# An antibody Fv against a Rikenellaceae lipoyl-binding domain-containing protein

The starting design is a 238-residue antibody Fv that lays its CDR-H3 loop along a strand of the target, a lipoyl-binding domain-containing protein from Rikenellaceae. However plausible they look, all structures and binding effects here are computed, not measured.

Target sequence: MAEKQYDILETMHGCFQTTFSKKHLARKPWEPENPNHIKSNIPGTIVEVCVKEGQQVKAGDILIVFKAMKMNNNIRAAKDGKVLKIDVKEGDNVPNHTVMIEME

Starting design: VH: QVQLVQSGAEVKKPGASVKVSCKASGYTFSNYLIHWVRQAPGQGLEWMGTILPILGSTNYAQKFQGRVSMTRDTSTSTVYMELSSLRYEDTAVYYCARRDAYYSSNVLWDGSIKLSYWGQGTLVTVSS VL: QSVLTQPASVSGSPGQSITISCTGTSSDVGRYDYVSWYQQHPGKAPKLMIYEVSKRASGVSSRFSGSKSGNTASLTISGLQAEDEADYYCFSDGSSSNFVFGGGTKLTVL

Predicted starting complex, target first:
């Protein structure tokens, strides 16, 4: 199940992530991941929202152009689905772990 | 070091299928998109589709819809591209390439469009 | 499927500069700074040279540069050398995850 891949992760900031570990983590704020929520992984700015509520998307479709650390980054759908709700708008500054899009 | 090693050359008859493998090493296989690109003799590069191994989700170029299937085996860090109902014009070198896009926390993060790592290519010849 | 437009061939003499164009639309090349360029020698896999319009990939000579104006991206090679003789492809994100290569340009060094 996808749920087993949601064990607490030790990550480093930036574009590179550490390998998943199923071992103990020393200190962690655990929270269950909602697989239908698209969240920010770092603080940044919404440059463009490329989809609309109700839109059907395919895996790889651009959802949001997100600027972090002077770089534009695409936030893309990881799988096919339908956009339920868009929780951000162009120009928003979002902290880490912000829900930006909710998928059905 | 990132490596993509593809299966060997194949000769197939029209109407058959071919399944090309691409074994990845040197990185966290499941989290990065793999593209498939082909090149017919004397022709340019043609994008075929992508697979995200952790989810198995795929996106195929319209030209190949219904004939292409991309799959993976996470236990062996291998992606597969299968092309069915082969025609003479499917004779090509087939490449896998890793994109720097990665999956984390329900997000497919893609800071740029670059195919930094390529397999060596697999020649598929369709001949009677 | 759309194809980004590149000249079929370009040529130059050693030491000269040449430019290869890649023309798309406002929905791909003109939309964002997501153009990359690949060099391919005969019998070899493509090699990433330029990404994000103008950034050089690791280990790529400063003789290679990229730019974009409107819907046209350009790859410029200065100080042309015999080893630069190859095929060159642009690549761009299209609308709705439709990725597209240019038709390719054969560079001949005379």
């Amino acid at each position: 199940m996808a749920e087993k891949q949601y064990d607490i992760l030790e990550t480093m900031h930036g574009c590179f992530q550490t390998t998943f570990s199923k071992k103990h983590l020393a200190r962690k704020p655990w929270e269950p991941e909602n697989p239908n929520h698209i969240k920010s992984n770092i603080p940044g700015t919404i440059v463009e929202v490329c989809v609309k509520e109700g839109q059907q998307v395919k895996a790889g479709d651009i959802l949001i152009v997100f600027k972090a650390m002077k770089m534009n980054n695409n936030i893309r759908a990881a799988k096919d689905g339908k956009v339920l709700k868009i929780d951000v708008k162009e120009g928003d500054n979002v902290p880490n772990h912000t829900v930006m899009i909710e998928m059905e | 070091q990132v490596q993509l090693v593809q299966s060997g050359a194949e000769v197939k008859k029209p109407g058959a299928s071919v399944k090309v493998s691409c074994k990845a090493s040197g990185y966290t296989f499941s989290n990065y998109l793999i593209h498939w690109v082909r090149q017919a003799p004397g022709q340019g590069l043609e994008w075929m589709g992508t697979i995200l191994p952790i989810l198995g989700s795929t996106n195929y170029a319209q030209k190949f819809q219904g004939r292409v299937s991309m799959t993976r085996d996470t236990s062996t860090s291998t992606v597969y591209m299968e092309l069915s109902s082969l025609r003479y014009e499917d004779t090509a070198v087939y490449y896998c390439a890793r994109r720097d896009a990665y999956y984390s926390s329900n997000v497919l993060w893609d800071g740029s469009i670059k195919l930094s790592y390529w397999g060596q290519g697999t020649l598929v010849t369709v001949s009677s | 499927q759309s194809v980004l437009t590149q000249p079929a061939s370009v040529s130059g003499s050693p030491g000269q500069s040449i430019t290869i164009s890649c023309t798309g639309t406002s929905s791909d090349v003109g939309r964002y700074d997501y153009v990359s360029w690949y060099q391919q020698h005969p019998g070899k896999a493509p090699k990433l040279m330029i990404y994000e319009v103008s950034k050089r990939a690791s280990g790529v000579s400063s003789r290679f540069s990229g730019s974009k104006s409107g819907n046209t991206a350009s790859l410029t090679i200065s100080g042309l050398q015999a080893e630069d003789e190859a095929d060159y492809y642009c690549f761009s994100d299209g609308s709705s995850s439709n990725f597209v290569f240019g038709g390719g340009t054969k560079l001949t060094v005379l």

Numbering is sequential along each chain and follows no antibody scheme. Heavy-chain L108 and D110 pair backbone to backbone with target R76 and N74, respectively. Heavy-chain D110 and light-chain D93 form salt bridges with target R76. CDR-H2 rests on target A78 and K79, while CDR-L1 meets target E48, V65 and N74.

## CDR-H3 and the patch around target A78

Round 1 flags heavy-chain S105D: its predicted binding is probably indistinguishable from that of the start. The serine only grazes target E33, H37 and N41. Aspartate brings a negative charge near E33, apparently at little cost in so loose a contact. The start remains the working design.

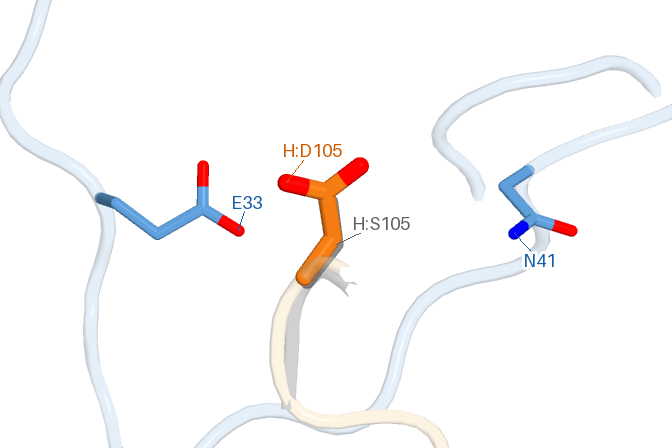
Heavy-chain S105D, with the old side chain in gray, the new one in orange, and target E33 and N41 in blue. Throughout, dashed lines are the polar contacts of just the one model drawn; the discussion ignores those that don't recur across predictions.

When heavy-chain L55F + L108F is introduced in round 2, the complex is predicted to be weaker, and the pair is dropped. Both leucines rest on target A78, and L108 also lies against target R76. The variant cannot be placed reliably. Aromatic rings may be too bulky here, but neither replacement is tested alone.

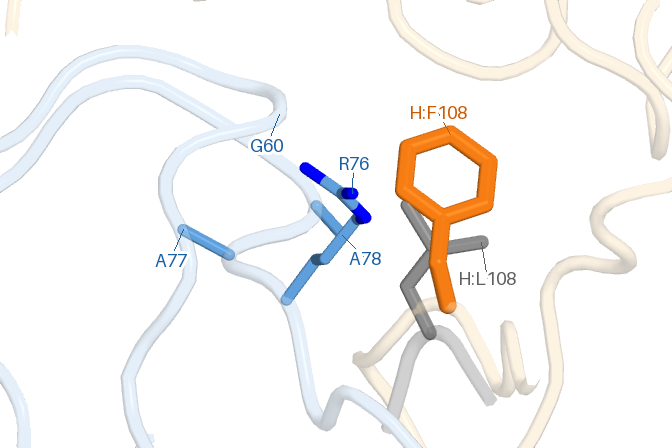
Heavy-chain L108F with target G60, R76, A77 and A78.

The read on round 3, heavy-chain V107L + L108Y, is a large predicted loss in affinity. In the working design, V107 nestles against target I38 and I75, next to the backbone pairing made by L108. Enlarging both residues may disturb that fit, though the variant yields no dependable pose to inspect. Neither replacement is kept.

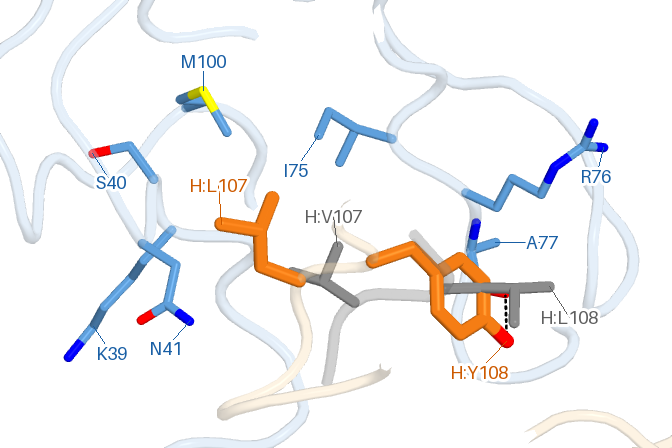
Heavy-chain V107L + L108Y with nearby target residues, including N41, I75 and R76.

Round 4 builds heavy-chain L52A + light-chain K55I from the working design. It is the weaker predicted binder and is set aside. Heavy-chain L52 leans on target A78, whereas light-chain K55 hardly reaches target M71. Losing the leucine's nonpolar surface is a plausible cause, but the effects are not separated and the variant's placement is uncertain.

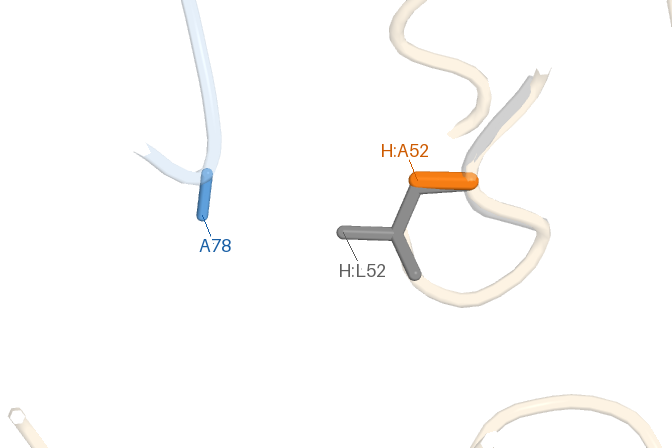
Heavy-chain L52A with target A78, the variant laid onto the earlier design's pose.

## The first residues of CDR-H3

In round 5, heavy-chain R99S is computed to be an affinity-enhancing change. The arginine sits close to target R76, positive charge beside positive charge. Serine makes no lasting target contact, and heavy-chain I113 now settles against R76. Relief of repulsion probably contributes, as may the added packing. R99S enters the working design.

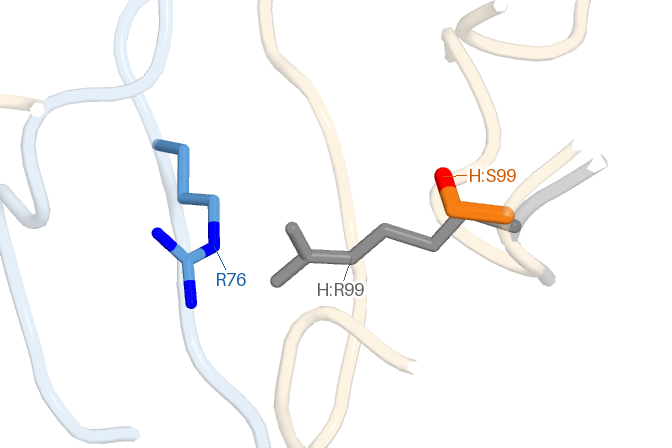
Heavy-chain R99S with target R76.

Round 6 flags heavy-chain D100N: it is predicted to bind far more tightly than the working design. The replacement trades a carboxylate for a neutral amide of nearly the same size. Neither residue holds a steady contact with the target, so the contacts do not explain the gain. D100N is carried forward.

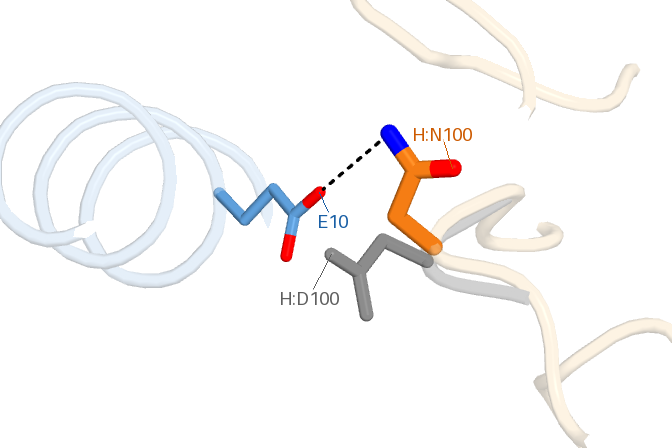
Heavy-chain D100N with target E10, the old binder laid onto the new pose.

When heavy-chain N100Q + S104T is introduced in round 7, the modelled complex is much weaker. Position 100 still has no persistent target contact, and T104 merely brushes target N41, where serine had no regular partner. Each side chain grows by just one carbon, and the contacts leave the loss unexplained. The working design keeps N100 and S104.

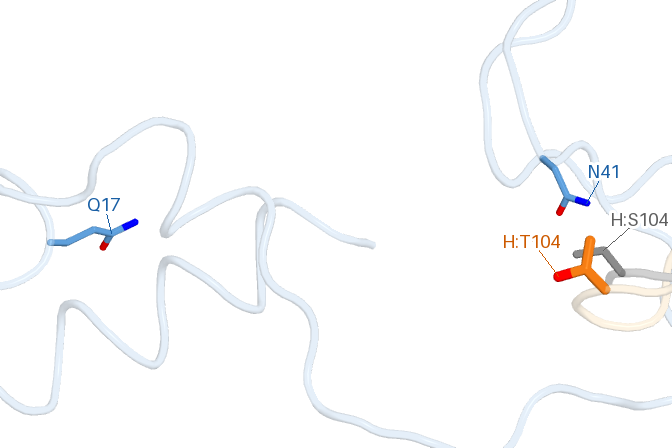
Heavy-chain S104T with target Q17 and N41.

## Along the target strand from N72 to R76

The read on round 8, heavy-chain S104Q + L108I, is a probable gain in predicted affinity. Q104 picks up a faint contact with target N41. I108 preserves the leucine's backbone hydrogen bond to target R76 and its packing against R76 and A78.

Elsewhere, heavy-chain N106 loses its hydrogen bond to the target H37 backbone, and light-chain Y32 and S97 come off target I62 and K58, respectively. Beta-branched isoleucine favors an extended backbone and may suit the strand pairing, but the gain belongs to the two replacements together. Both are kept.

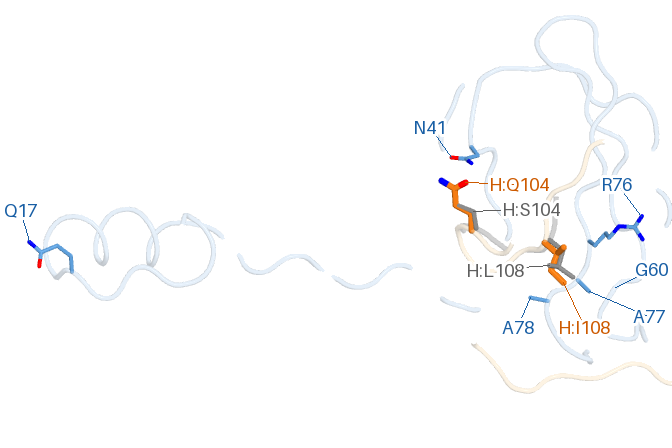
Heavy-chain S104Q + L108I with target residues including Q17, N41, R76 and A78.

Round 9 builds heavy-chain W109I + light-chain S95K from the working design, and it is expected to be the stronger binder. At this stage the tryptophan covers target N41, N73 and I75, whereas isoleucine only skims N73, N74 and I75. Light-chain K95 reaches target C50, where serine had no stable contact.

The pose also shifts. Heavy-chain N106 regains its bond to target H37, heavy-chain D110 moves its packing from target R76 to N74, and light-chain S97 hydrogen-bonds to the target D61 backbone. The benefit may come from this reseating, with neither replacement separately credited. Both join the working design.

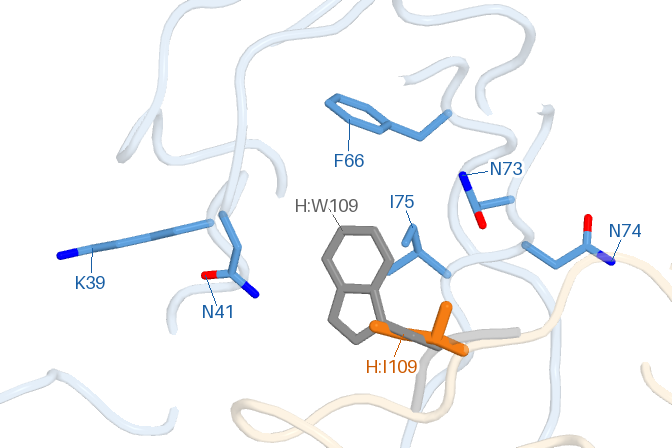
Heavy-chain W109I with target residues including N41, N73, N74 and I75.

In round 10, heavy-chain I108Y is computed to be a strongly affinity-reducing change. Tyrosine retains the backbone bond to target R76 and the contact with A78, but no longer lies against R76. Heavy-chain N106 loses its bond to target H37, D110 shifts its packing back from target N74 to R76, and I109 closes on target N73.

This single replacement suggests that an aromatic ring fits position 108 poorly, in line with rounds 2 and 3. Isoleucine stays.

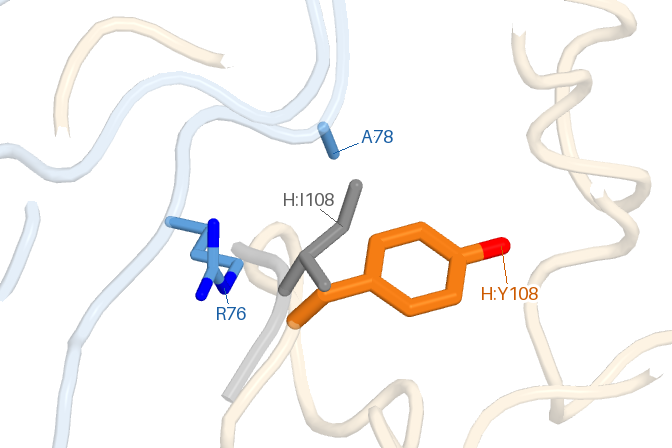
Heavy-chain I108Y with target R76 and A78, the old binder laid onto the new pose.

## Target P35, I38 and the CDR-H2 side

Round 11 flags heavy-chain N106F: predicted binding is probably indistinguishable from that of the working design. Asparagine hydrogen-bonds to the backbone of target P35 and H37, while phenylalanine spreads over E33, N34 and P35. Heavy-chain D110 again moves its packing from target N74 to R76. The added surface may offset the lost hydrogen bonds. N106 is retained.

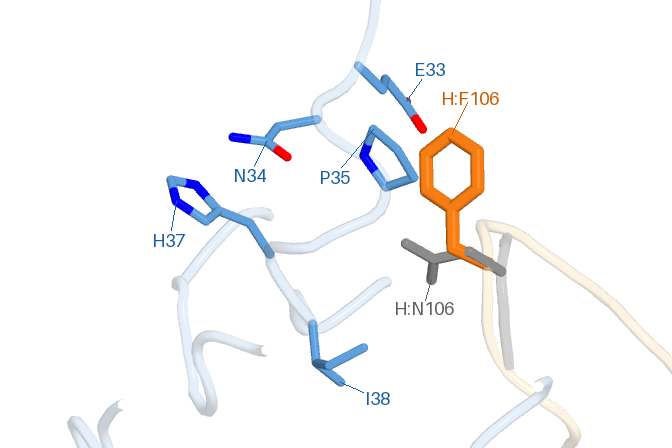
Heavy-chain N106F with target E33, N34, P35, H37 and I38.

When heavy-chain L52R + V107L is introduced in round 12, the complex is predicted to be far weaker, and the pair is discarded. Arginine puts a charge where leucine meets target A78, and leucine adds bulk where valine meets target I38 and I75. No trustworthy pose emerges. V107L also features in round 3, which makes it suspect, but it is never tested alone.

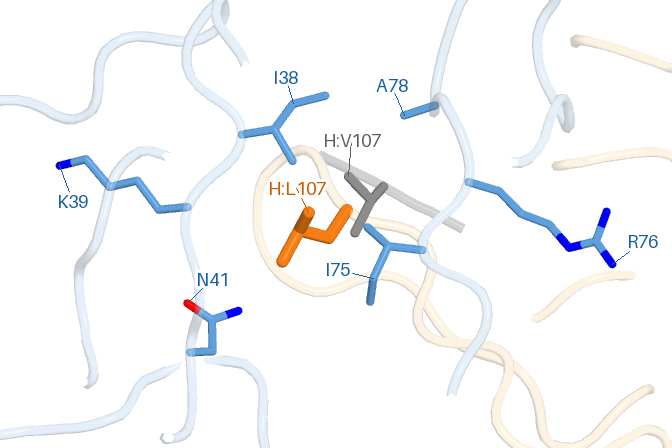
Heavy-chain V107L with target residues including I38, N41 and I75.

## CDR-H2 and the light-chain loops

The read on round 13, heavy-chain T58Q + light-chain Y32N, is probably no real difference in computed affinity. Heavy-chain position 58 stays at the fringe, glancing off target A59 and D80 and no longer reaching K58. Light-chain N32 gives up the tyrosine's hydrogen bond and packing with target E48, which hints that these contribute little. The working design is unchanged.

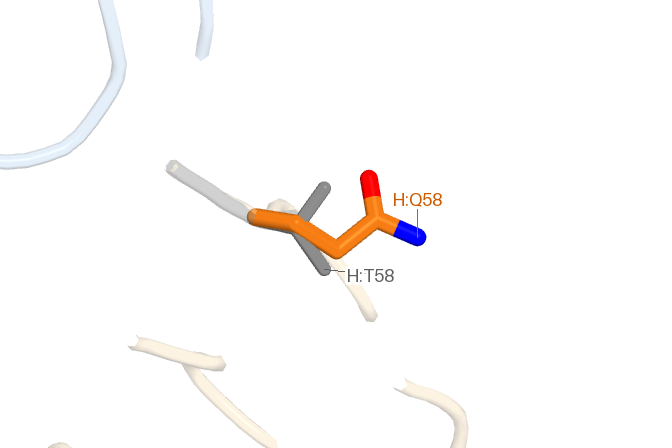
Heavy-chain T58Q, the old binder laid onto the new pose, with no target residue close enough to draw.

Round 14 builds heavy-chain L55I from the working design, and it is predicted to bind neither more strongly nor more weakly. Both isomers sit against target A78, so the exact branching seems unimportant here. Light-chain S97 loses its hydrogen bond to the target D61 backbone without evident cost. L55 stays.

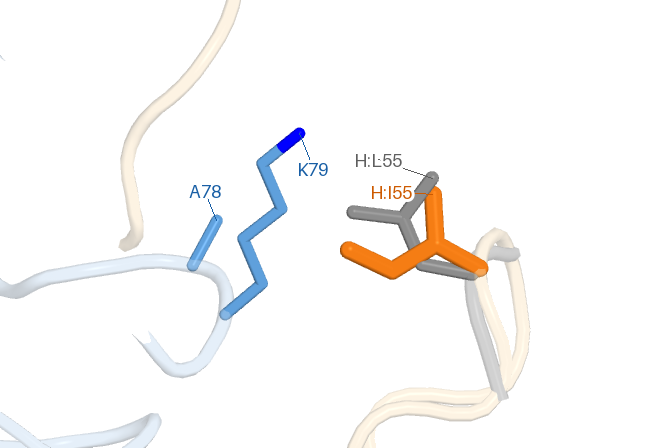
Heavy-chain L55I with target A78 and K79, the old binder laid onto the new pose.

In round 15, light-chain Y32L + D93E is modelled as an affinity-neutral change. Leucine lacks the tyrosine's hydrogen bond to target E48 and only grazes E48 and V65. Glutamate maintains the salt bridge to target R76, suggesting that this site tolerates a longer acid. Heavy-chain D110 loses its packing against target N74. Neither replacement is adopted.

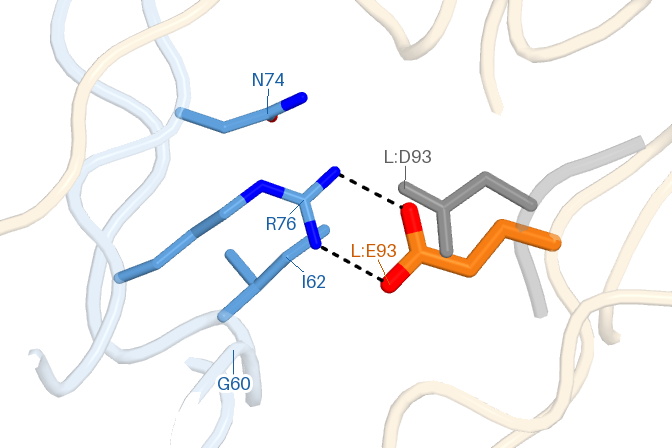
Light-chain D93E with target G60, I62, N74 and R76.

## The whole interface

The best design overall comes from round 9 and carries heavy-chain R99S + D100N + S104Q + L108I + W109I with light-chain S95K. It is predicted to bind far better than the start, and its interface is modelled with confidence.

Final design: VH: QVQLVQSGAEVKKPGASVKVSCKASGYTFSNYLIHWVRQAPGQGLEWMGTILPILGSTNYAQKFQGRVSMTRDTSTSTVYMELSSLRYEDTAVYYCARSNAYYQSNVIIDGSIKLSYWGQGTLVTVSS VL: QSVLTQPASVSGSPGQSITISCTGTSSDVGRYDYVSWYQQHPGKAPKLMIYEVSKRASGVSSRFSGSKSGNTASLTISGLQAEDEADYYCFSDGKSSNFVFGGGTKLTVL

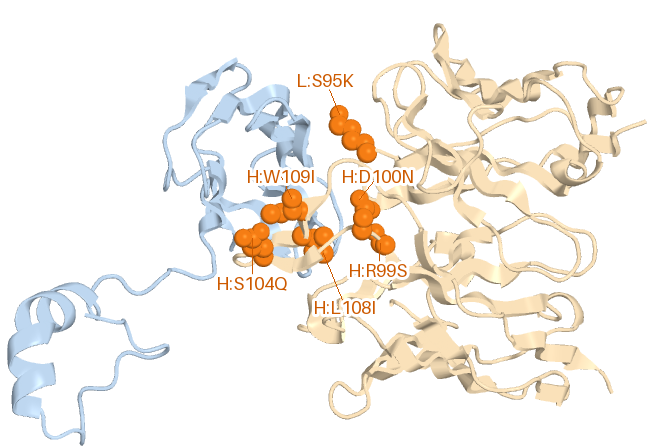
The whole final complex, with the target in pale blue, the binder in pale orange and side chains that differ from the start as orange spheres.

The predictions favor a binder organized around target N74, R76 and A78. Heavy-chain I108 and D110 supply the backbone pairing, and acids at heavy-chain 110 and light-chain 93 meet the charge of R76, while heavy-chain I113 and light-chain F99 lie against it. Aliphatic side chains suit heavy-chain 52, 55 and 108 over target A78, as does valine at 107 against target I38 and I75. Asparagine is strongly favored at heavy-chain 100, for reasons the contacts do not reveal. Heavy-chain 105 and 106 and light-chain 32 appear more permissive.

The predictions argue against positive charge at heavy-chain 99 and aromatic rings at 108. More tentatively, since the evidence comes from paired replacements, they also disfavor enlarging heavy-chain V107 and shrinking or charging heavy-chain L52.